Student: The target is a glycosyl transferase from Candidatus Roizmanbacteria, with the sequence: MNNSCTALIPFHNEKKRILNVLNVLFKIETLSQIICVDDGSSDKTYSLIKKQCPLITVVRLKKNMGKSAAVAAGLRKVRTKYVFLCDADLHHLKKSEVERAIRSALKSRVIDLLILRRTHSVFQTKLSRGDILFSGERIMKTKDLINVFKSHPRKYQLEIAINKYMIDNKKSVRWLPSSALSTFKIYKVGLFLGTMNEWKMITSMFTYAGWHEYWRQFLLFCHEKHSRIA

The starting minibinder is: NKIDEEVDELLEVLEEKSEEEIAEIFYFMFNFIKFLAKTNPKIRDSDHWKFIKKLFEAFVGKFSEETKTKLLRLFFEVEELRK

Here is the predicted structure of the unmutated complex.
Amino acid sequence: MNNSCTALIPFHNEKKRILNVLNVLFKIETLSQIICVDDGSSDKTYSLIKKQCPLITVVRLKKNMGKSAAVAAGLRKVRTKYVFLCDADLHHLKKSEVERAIRSALKSRVIDLLILRRTHSVFQTKLSRGDILFSGERIMKTKDLINVFKSHPRKYQLEIAINKYMIDNKKSVRWLPSSALSTFKIYKVGLFLGTMNEWKMITSMFTYAGWHEYWRQFLLFCHEKHSRIA
Amino acid sequence: NKIDEEVDELLEVLEEKSEEEIAEIFYFMFNFIKFLAKTNPKIRDSDHWKFIKKLFEAFVGKFSEETKTKLLRLFFEVEELRK
Repeated sequence: MNNSCTALIPFHNEKKRILNVLNVLFKIETLSQIICVDDGSSDKTYSLIKKQCPLITVVRLKKNMGKSAAVAAGLRKVRTKYVFLCDADLHHLKKSEVERAIRSALKSRVIDLLILRRTHSVFQTKLSRGDILFSGERIMKTKDLINVFKSHPRKYQLEIAINKYMIDNKKSVRWLPSSALSTFKIYKVGLFLGTMNEWKMITSMFTYAGWHEYWRQFLLFCHEKHSRIA
Repeated sequence: NKIDEEVDELLEVLEEKSEEEIAEIFYFMFNFIKFLAKTNPKIRDSDHWKFIKKLFEAFVGKFSEETKTKLLRLFFEVEELRK
């Protein structure tokens, strides 16, 4: 594997949003591959990508198997030492922030996982640590992601499985700020309904891992004061 | 056993935090369990409460009397909901 980075973008029915992400990623010279994984979309997202971005590799699943399965399928096409996991539905993704994160991960001999932490999160998300624990924008070594899939059932939420792997193997996790927002975050910034919605999200994320794992990650994973890159 | 090992692992992390930070964590934990008990009755016998209970019992004596009183009210509210 060469000492570079591949962007890996799973998607399902993201015709309206995926070009926001891809148009930023095309401009990033430190990305040697961009791989999208179609997780059984029923809309015209695949056709849109092939028409607008014909050089992007698109791996297609026959039906919706979930984010973990989609990432695992795309991972088989990754030829670089590092992978950048990136959600397909982001707004305000900034080239400069992604480039800084990739360069920091590639230069470091210490960082095993670098998280792009969403700085515009509402207070309830920061209180639950959802801006770190659940962030879909992550740079890690390709070999570590392969090991995550070897050691954890794919029914785990992907981010939770990665977090558990990093803690269990005493890996070094750092973070950098990101301006990116998911589509749901745009509505929530002005209209958050309180802590009950946050607790419902946590419940769904930890259904398979269990509540002990939530508190373990809440207390052990990527502490803000000790894990920020200066 | 598994619960005791998980508690010991987390005690080291919590001991590095201020009393205020620890108290905020327990306020969040107790309110989250109250939410789960009200919305998911099937969770009543989970190891989740046993884990949090053991973790809280290790720190309850270290809080100021005001903080201890507020946290104990929440603790006993959770105990009642589990019955």

Tutor: All structures and binding effects discussed here are computed predictions, not laboratory measurements.

Student: What does the binder edit I43Y do?

Tutor: Predicted affinity is about the same, so the starting design remains the running best. In a binder loop, I43 only grazes the target's W211, whereas Y43 hydrogen-bonds to the target's T207. Binder residues F32, L36 and F51 lose or exchange some packing, which may offset the new bond.

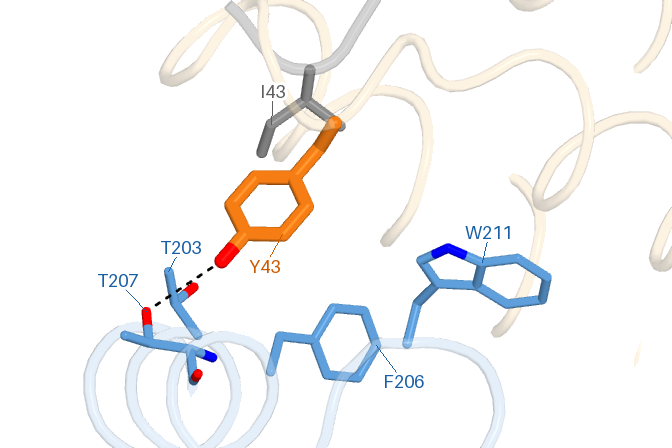
I43Y is shown with the old side chain in gray, the new one in orange, and target residues T203, F206, T207 and W211 in blue. These views use one predicted model apiece and draw its polar contacts as dashes; the discussion ignores those that don't recur across predictions.

Student: What about F28P/F32S, in helix 2?

Tutor: This mutant is predicted to be damaging. Both phenylalanines lay against the target's W199, Y214 and W215, and the binder can no longer be placed reliably. Lost aromatic packing and a helix-disrupting proline are both plausible causes.

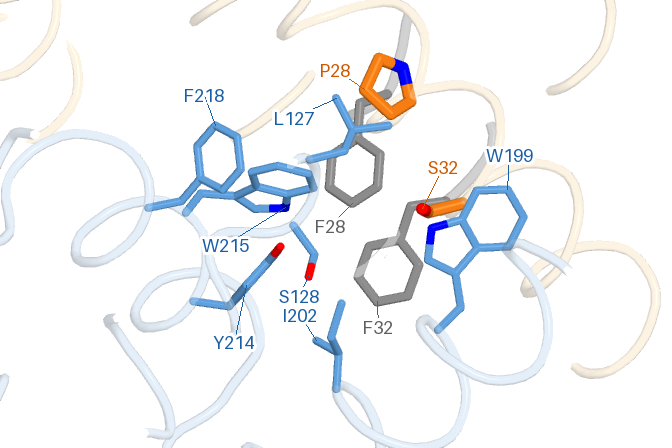
F28P/F32S is laid onto the earlier pose, near target residues including W199, Y214 and W215.

Student: And L14E, in helix 1?

Tutor: Predicted affinity is lower. L14 rested on the target's L219, and a charged glutamate probably makes a poor partner for that leucine. The mutant's pose is too uncertain to describe new contacts.

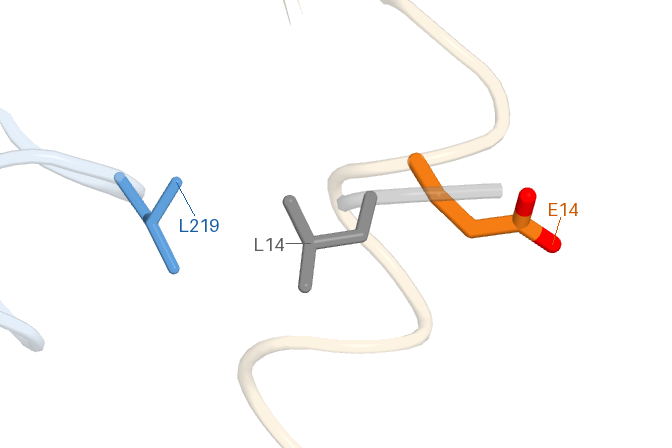
L14E is shown beside target residue L219.

Student: How does I33S, in helix 2, fare?

Tutor: It is predicted to be advantageous and becomes the running best. Neither side chain touches the target consistently, so the effect appears indirect. Binder I43 gains packing on the target's F206, and binder F51 on W211, while other contacts disappear. That exchange does not clearly explain the gain.

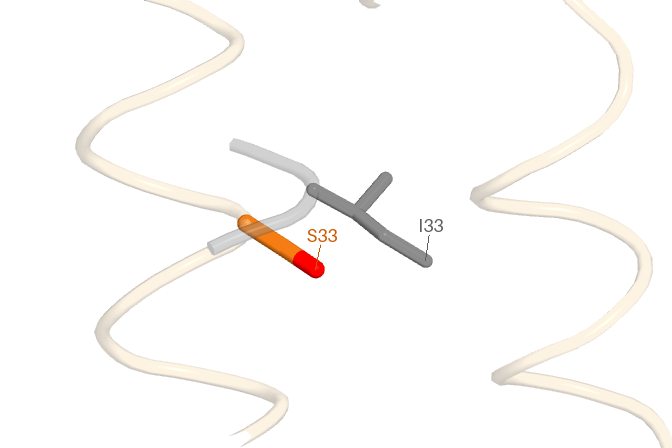
I33S is shown with no target residue near enough to draw.

Student: With S33 in place, what does F28E do?

Tutor: Predicted affinity drops. F28 nestles among the target's L127, S128, W199, Y214, W215 and F218. Glutamate keeps only F218, and the binder shifts position. This largely nonpolar pocket likely offers little compensation for taking a carboxylate out of water.

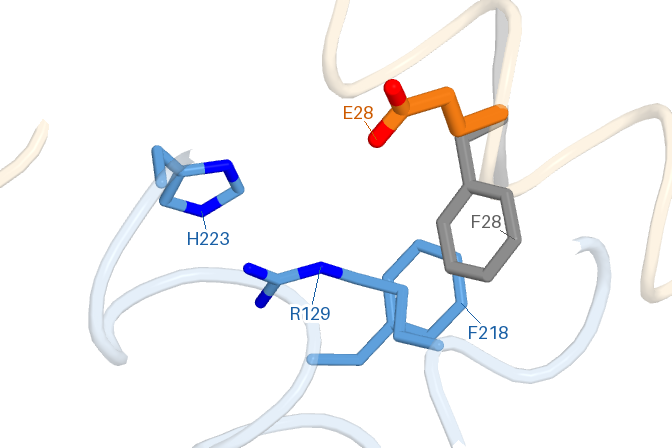
F28E is shown with target residues R129, F218 and H223, the old binder laid onto the new pose.

Student: What happens with L14N?

Tutor: The edit is predicted to be damaging. Asparagine hardly reaches the target's L219, where leucine sat snugly. Since it is uncharged, the problem it shares with glutamate is probably the loss of hydrophobic surface.

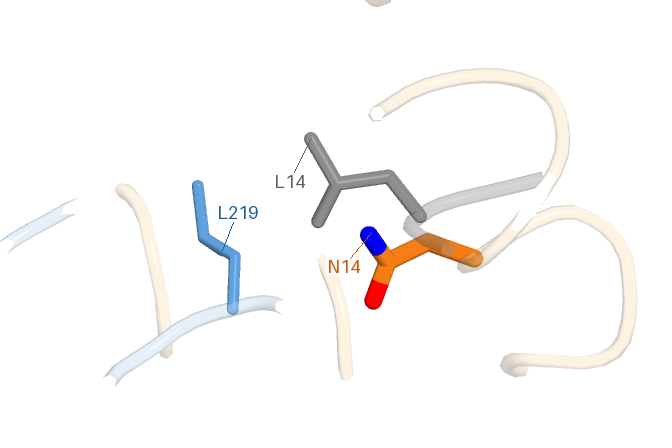
L14N is shown with target residue L219, the old binder laid onto the new pose.

Student: And F28Y?

Tutor: It is predicted to be tolerated, leaving the running best unchanged. Tyrosine occupies the same pocket and hydrogen-bonds to the target's Y214, which phenylalanine simply leaned on. The ring seems to be what matters, with no evident benefit from the hydroxyl.

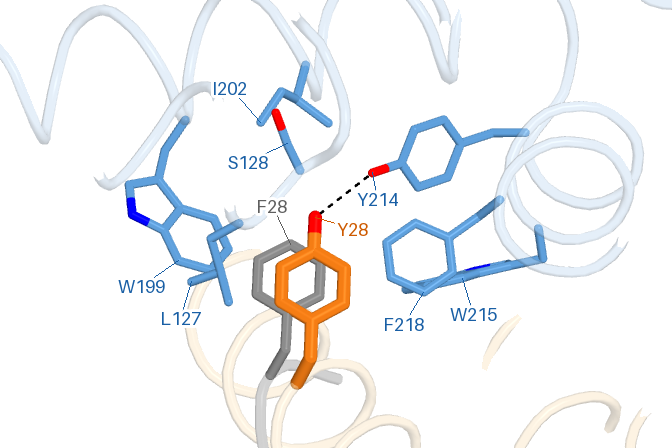
F28Y is shown among target residues including W199, Y214, W215 and F218.

Student: What about D47E, in helix 3?

Tutor: Predicted affinity is essentially unchanged, and D47 stays. Either acid only brushes the target's W211, so the extra length presumably has little to act on.

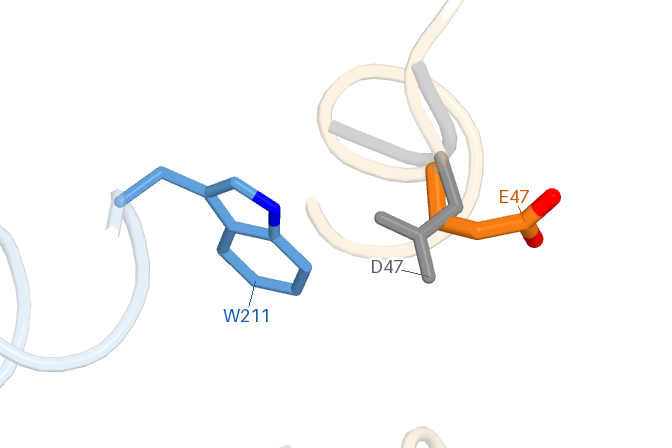
D47E is shown beside target residue W211.

Student: And next door, H48N?

Tutor: Predicted affinity is lower. Like histidine, asparagine sits against the target's F206 and W211 and hydrogen-bonds to W215, so the contacts don't explain the loss. The histidine ring may simply fit these aromatic neighbours more closely.

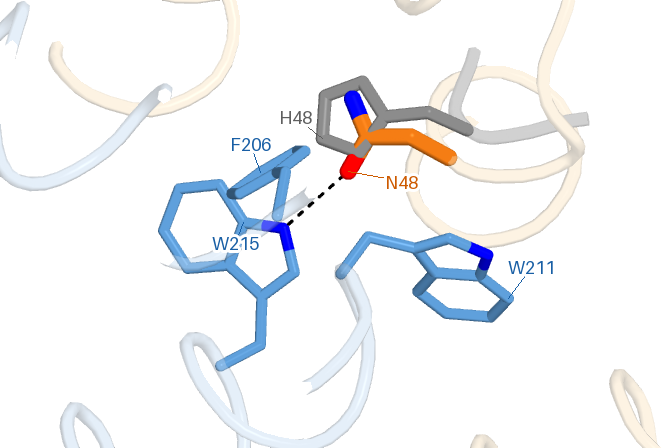
H48N is shown with target residues F206, W211 and W215.

Student: What does I43Y do on the running best that carries S33?

Tutor: Here predicted affinity is higher, and I33S/I43Y becomes the running best. Both side chains lie on the target's F206, and tyrosine may offer it a broader surface. The same edit was neutral earlier, when position 43 lacked that contact, which suggests that I33S changes how the loop meets the target.

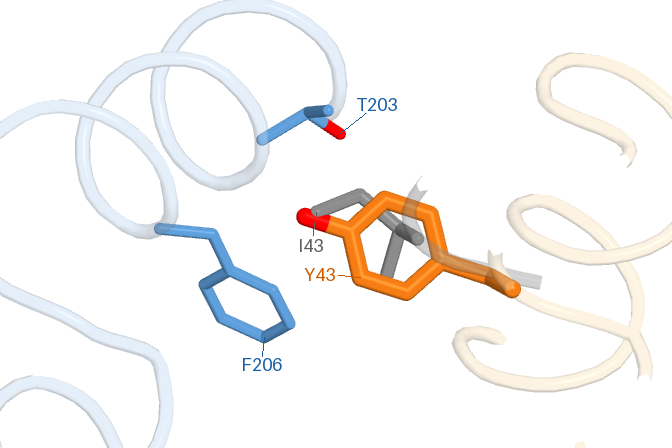
I43Y is shown with target residues T203 and F206.

Student: How does F32S fare alone?

Tutor: It is predicted to be severely damaging. F32 spans the target's W199, I202 and F206, while serine reaches only W199. Binder Y27 also loses the target's L127. A small polar side chain probably leaves this hydrophobic patch poorly covered.

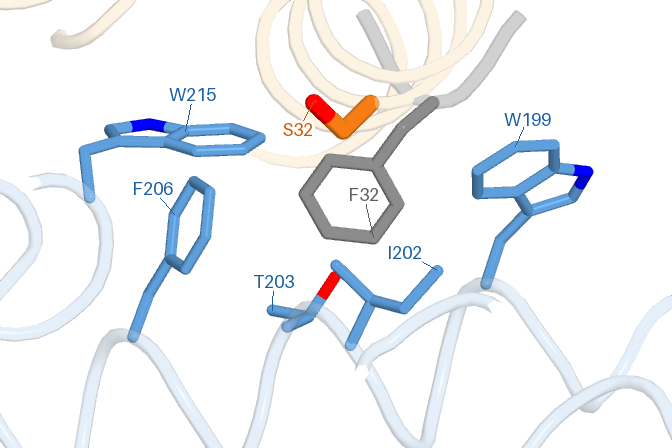
F32S is shown with target residues including W199, I202 and F206.

Student: What about Y27W/F32W, both in helix 2?

Tutor: Predicted affinity is much lower. W32 keeps phenylalanine's partners and adds a hydrogen bond to the target's T203, but binder L36 and Y43 both come off F206. W27 only skims the target's L127, where tyrosine packed. Crowding by the larger rings is plausible, though neither edit can be blamed alone.

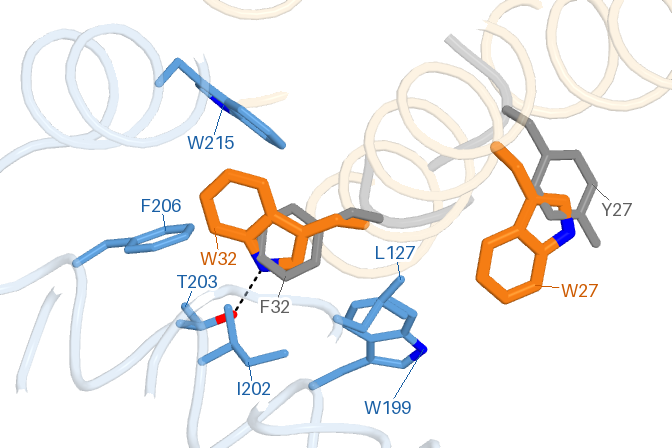
Y27W/F32W is shown with target residues including L127, W199, T203 and F206.

Student: And F28L?

Tutor: This is predicted to be strongly damaging. Of the target pocket around F28, leucine retains only F218, and binder V13, I25 and Y27 lose contacts too. Hydrophobicity alone seems insufficient: among the replacements so far, only tyrosine preserves both the flat ring and the predicted affinity.

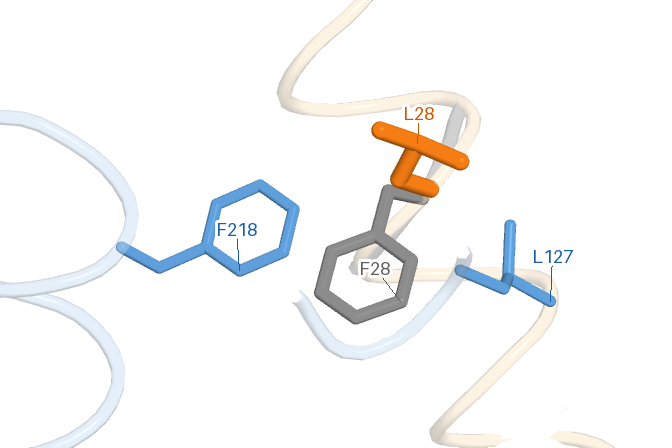
F28L is shown with target residues L127 and F218, the old binder laid onto the new pose.

Student: What does L14G/F32L/Y43E do?

Tutor: Predicted affinity falls sharply, and no reliable pose emerges. The original side chains covered the target's L219 and its patch of W199, I202 and F206. Each edit removes nonpolar surface, and glycine may also loosen helix 1, but their shares cannot be separated.

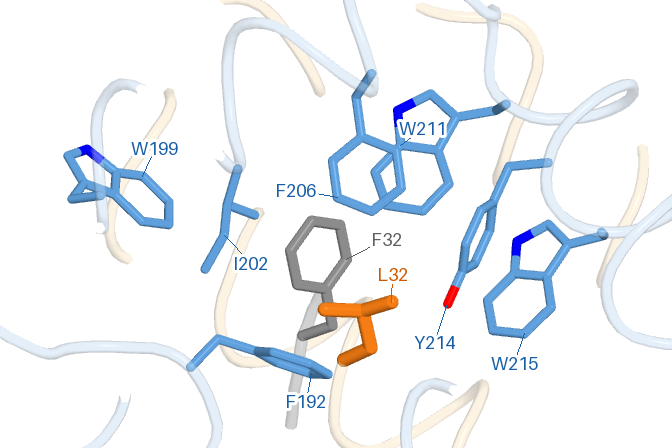
The F32L edit is shown with target residues including W199, I202 and F206.

Student: How about V13A/E16R/K17R, in helix 1 and the following loop?

Tutor: The combination is predicted to be advantageous, and all three edits join the running best. K17 barely reached the target's L219 and H223, whereas R17 hydrogen-bonds to H223 and the L219 backbone. A13 largely gives up valine's packing on L219 and L220, and position 16 has no stable contact before or after. Binder L10 also gains the target's W215 and R216. The long reach of R17 is an appealing explanation, but no mutant isolates it.

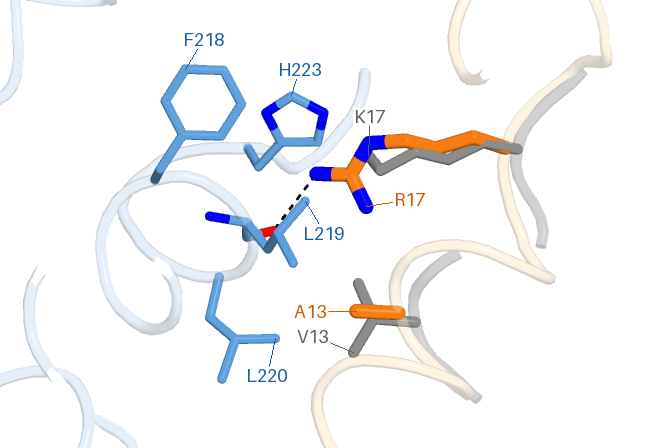
V13A and K17R are shown with target residues F218, L219, L220 and H223.

Student: And E24M/F35Y, in helix 2?

Tutor: Predicted affinity is higher, making this the running best. E24 only grazed the target's L127, while M24 settles on F123. Y35 keeps phenylalanine's contacts with the target's M196 and W199. Flexible, nonpolar methionine suits an aromatic partner, though either edit could contribute.

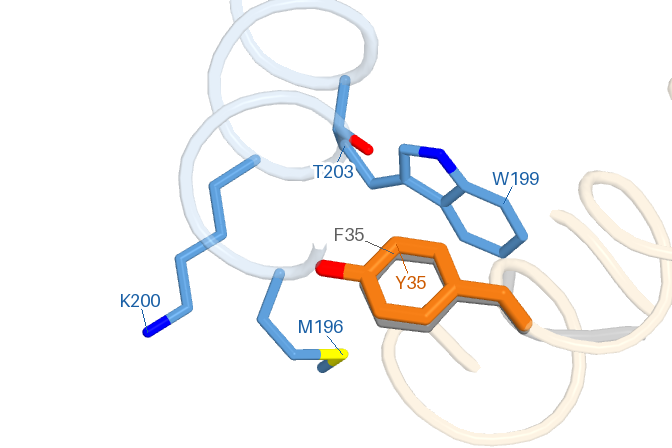
F35Y is shown with target residues M196, W199, K200 and T203.

Student: What happens with F28L/D47Q?

Tutor: Predicted affinity is far lower. L28 holds the target's W215 and F218 but loses L127, S128, W199 and Y214. Q47, like aspartate, scarcely meets W211. F28L is the likelier cause, given its earlier result alone.

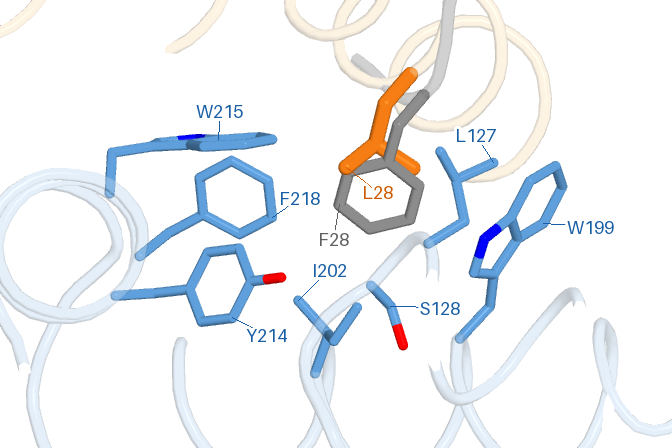
F28L is shown among target residues including L127, W199, W215 and F218.

Student: And L14A/L36D?

Tutor: That pair is predicted to be highly damaging. A14 still touches the target's L219, but D36, in helix 2, loses leucine's packing on T203 and F206. The binder shifts, pulling M24 off the target's F123 and breaking hydrogen bonds from binder E9 and R17. A charge beside F206 may be responsible, although shortening L14 could matter too.

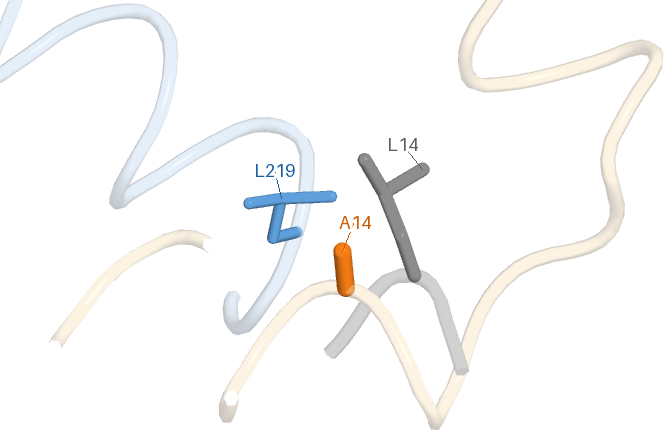
L14A is shown beside target residue L219.

Student: Which design is best overall?

Tutor: The one carrying V13A/E16R/K17R/E24M/I33S/F35Y/I43Y. Its predicted affinity is far higher than the starting design's, and its interface is modelled with confidence. Its sequence is: NKIDEEVDELLEALERRSEEEIAMIFYFMFNFSKYLAKTNPKYRDSDHWKFIKKLFEAFVGKFSEETKTKLLRLFFEVEELRK

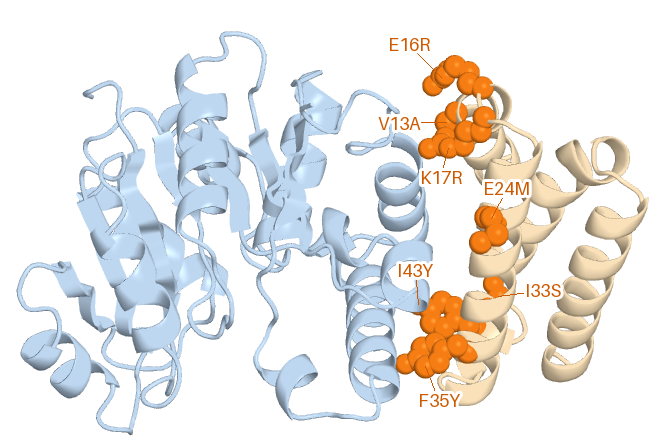
The final complex is shown with the target in pale blue, the binder in pale orange, and side chains that differ from the start as orange spheres.

Student: So what does this target want from a binder?

Tutor: The predictions favor closely fitted nonpolar side chains against its aromatic-rich helices. Binder helix 2 supplies the centre: phenylalanine or tyrosine at 28 for the pocket around the target's W199, Y214, W215 and F218, and phenylalanine at 32 for W199, I202 and F206. Binder L36, Y43 and H48 gather around F206, with H48 also hydrogen-bonding to W215, while binder L10 and L14 cover the target's L219.

At the edges, they favor designs with R17 bonding to the target's L219 backbone and H223, M24 on F123, and Y35 on M196 and W199, although these edits arrived in groups. Serine at 33 is favored without any steady contact of its own.

They disfavor polar replacements for binder L14, loss of the aromatic ring at 28, serine at 32 and asparagine at 48. Combinations that put tryptophans at 27 and 32, or aspartate at 36, also fare poorly. An added hydrogen bond is no guarantee of higher predicted affinity, especially when nearby packing is lost.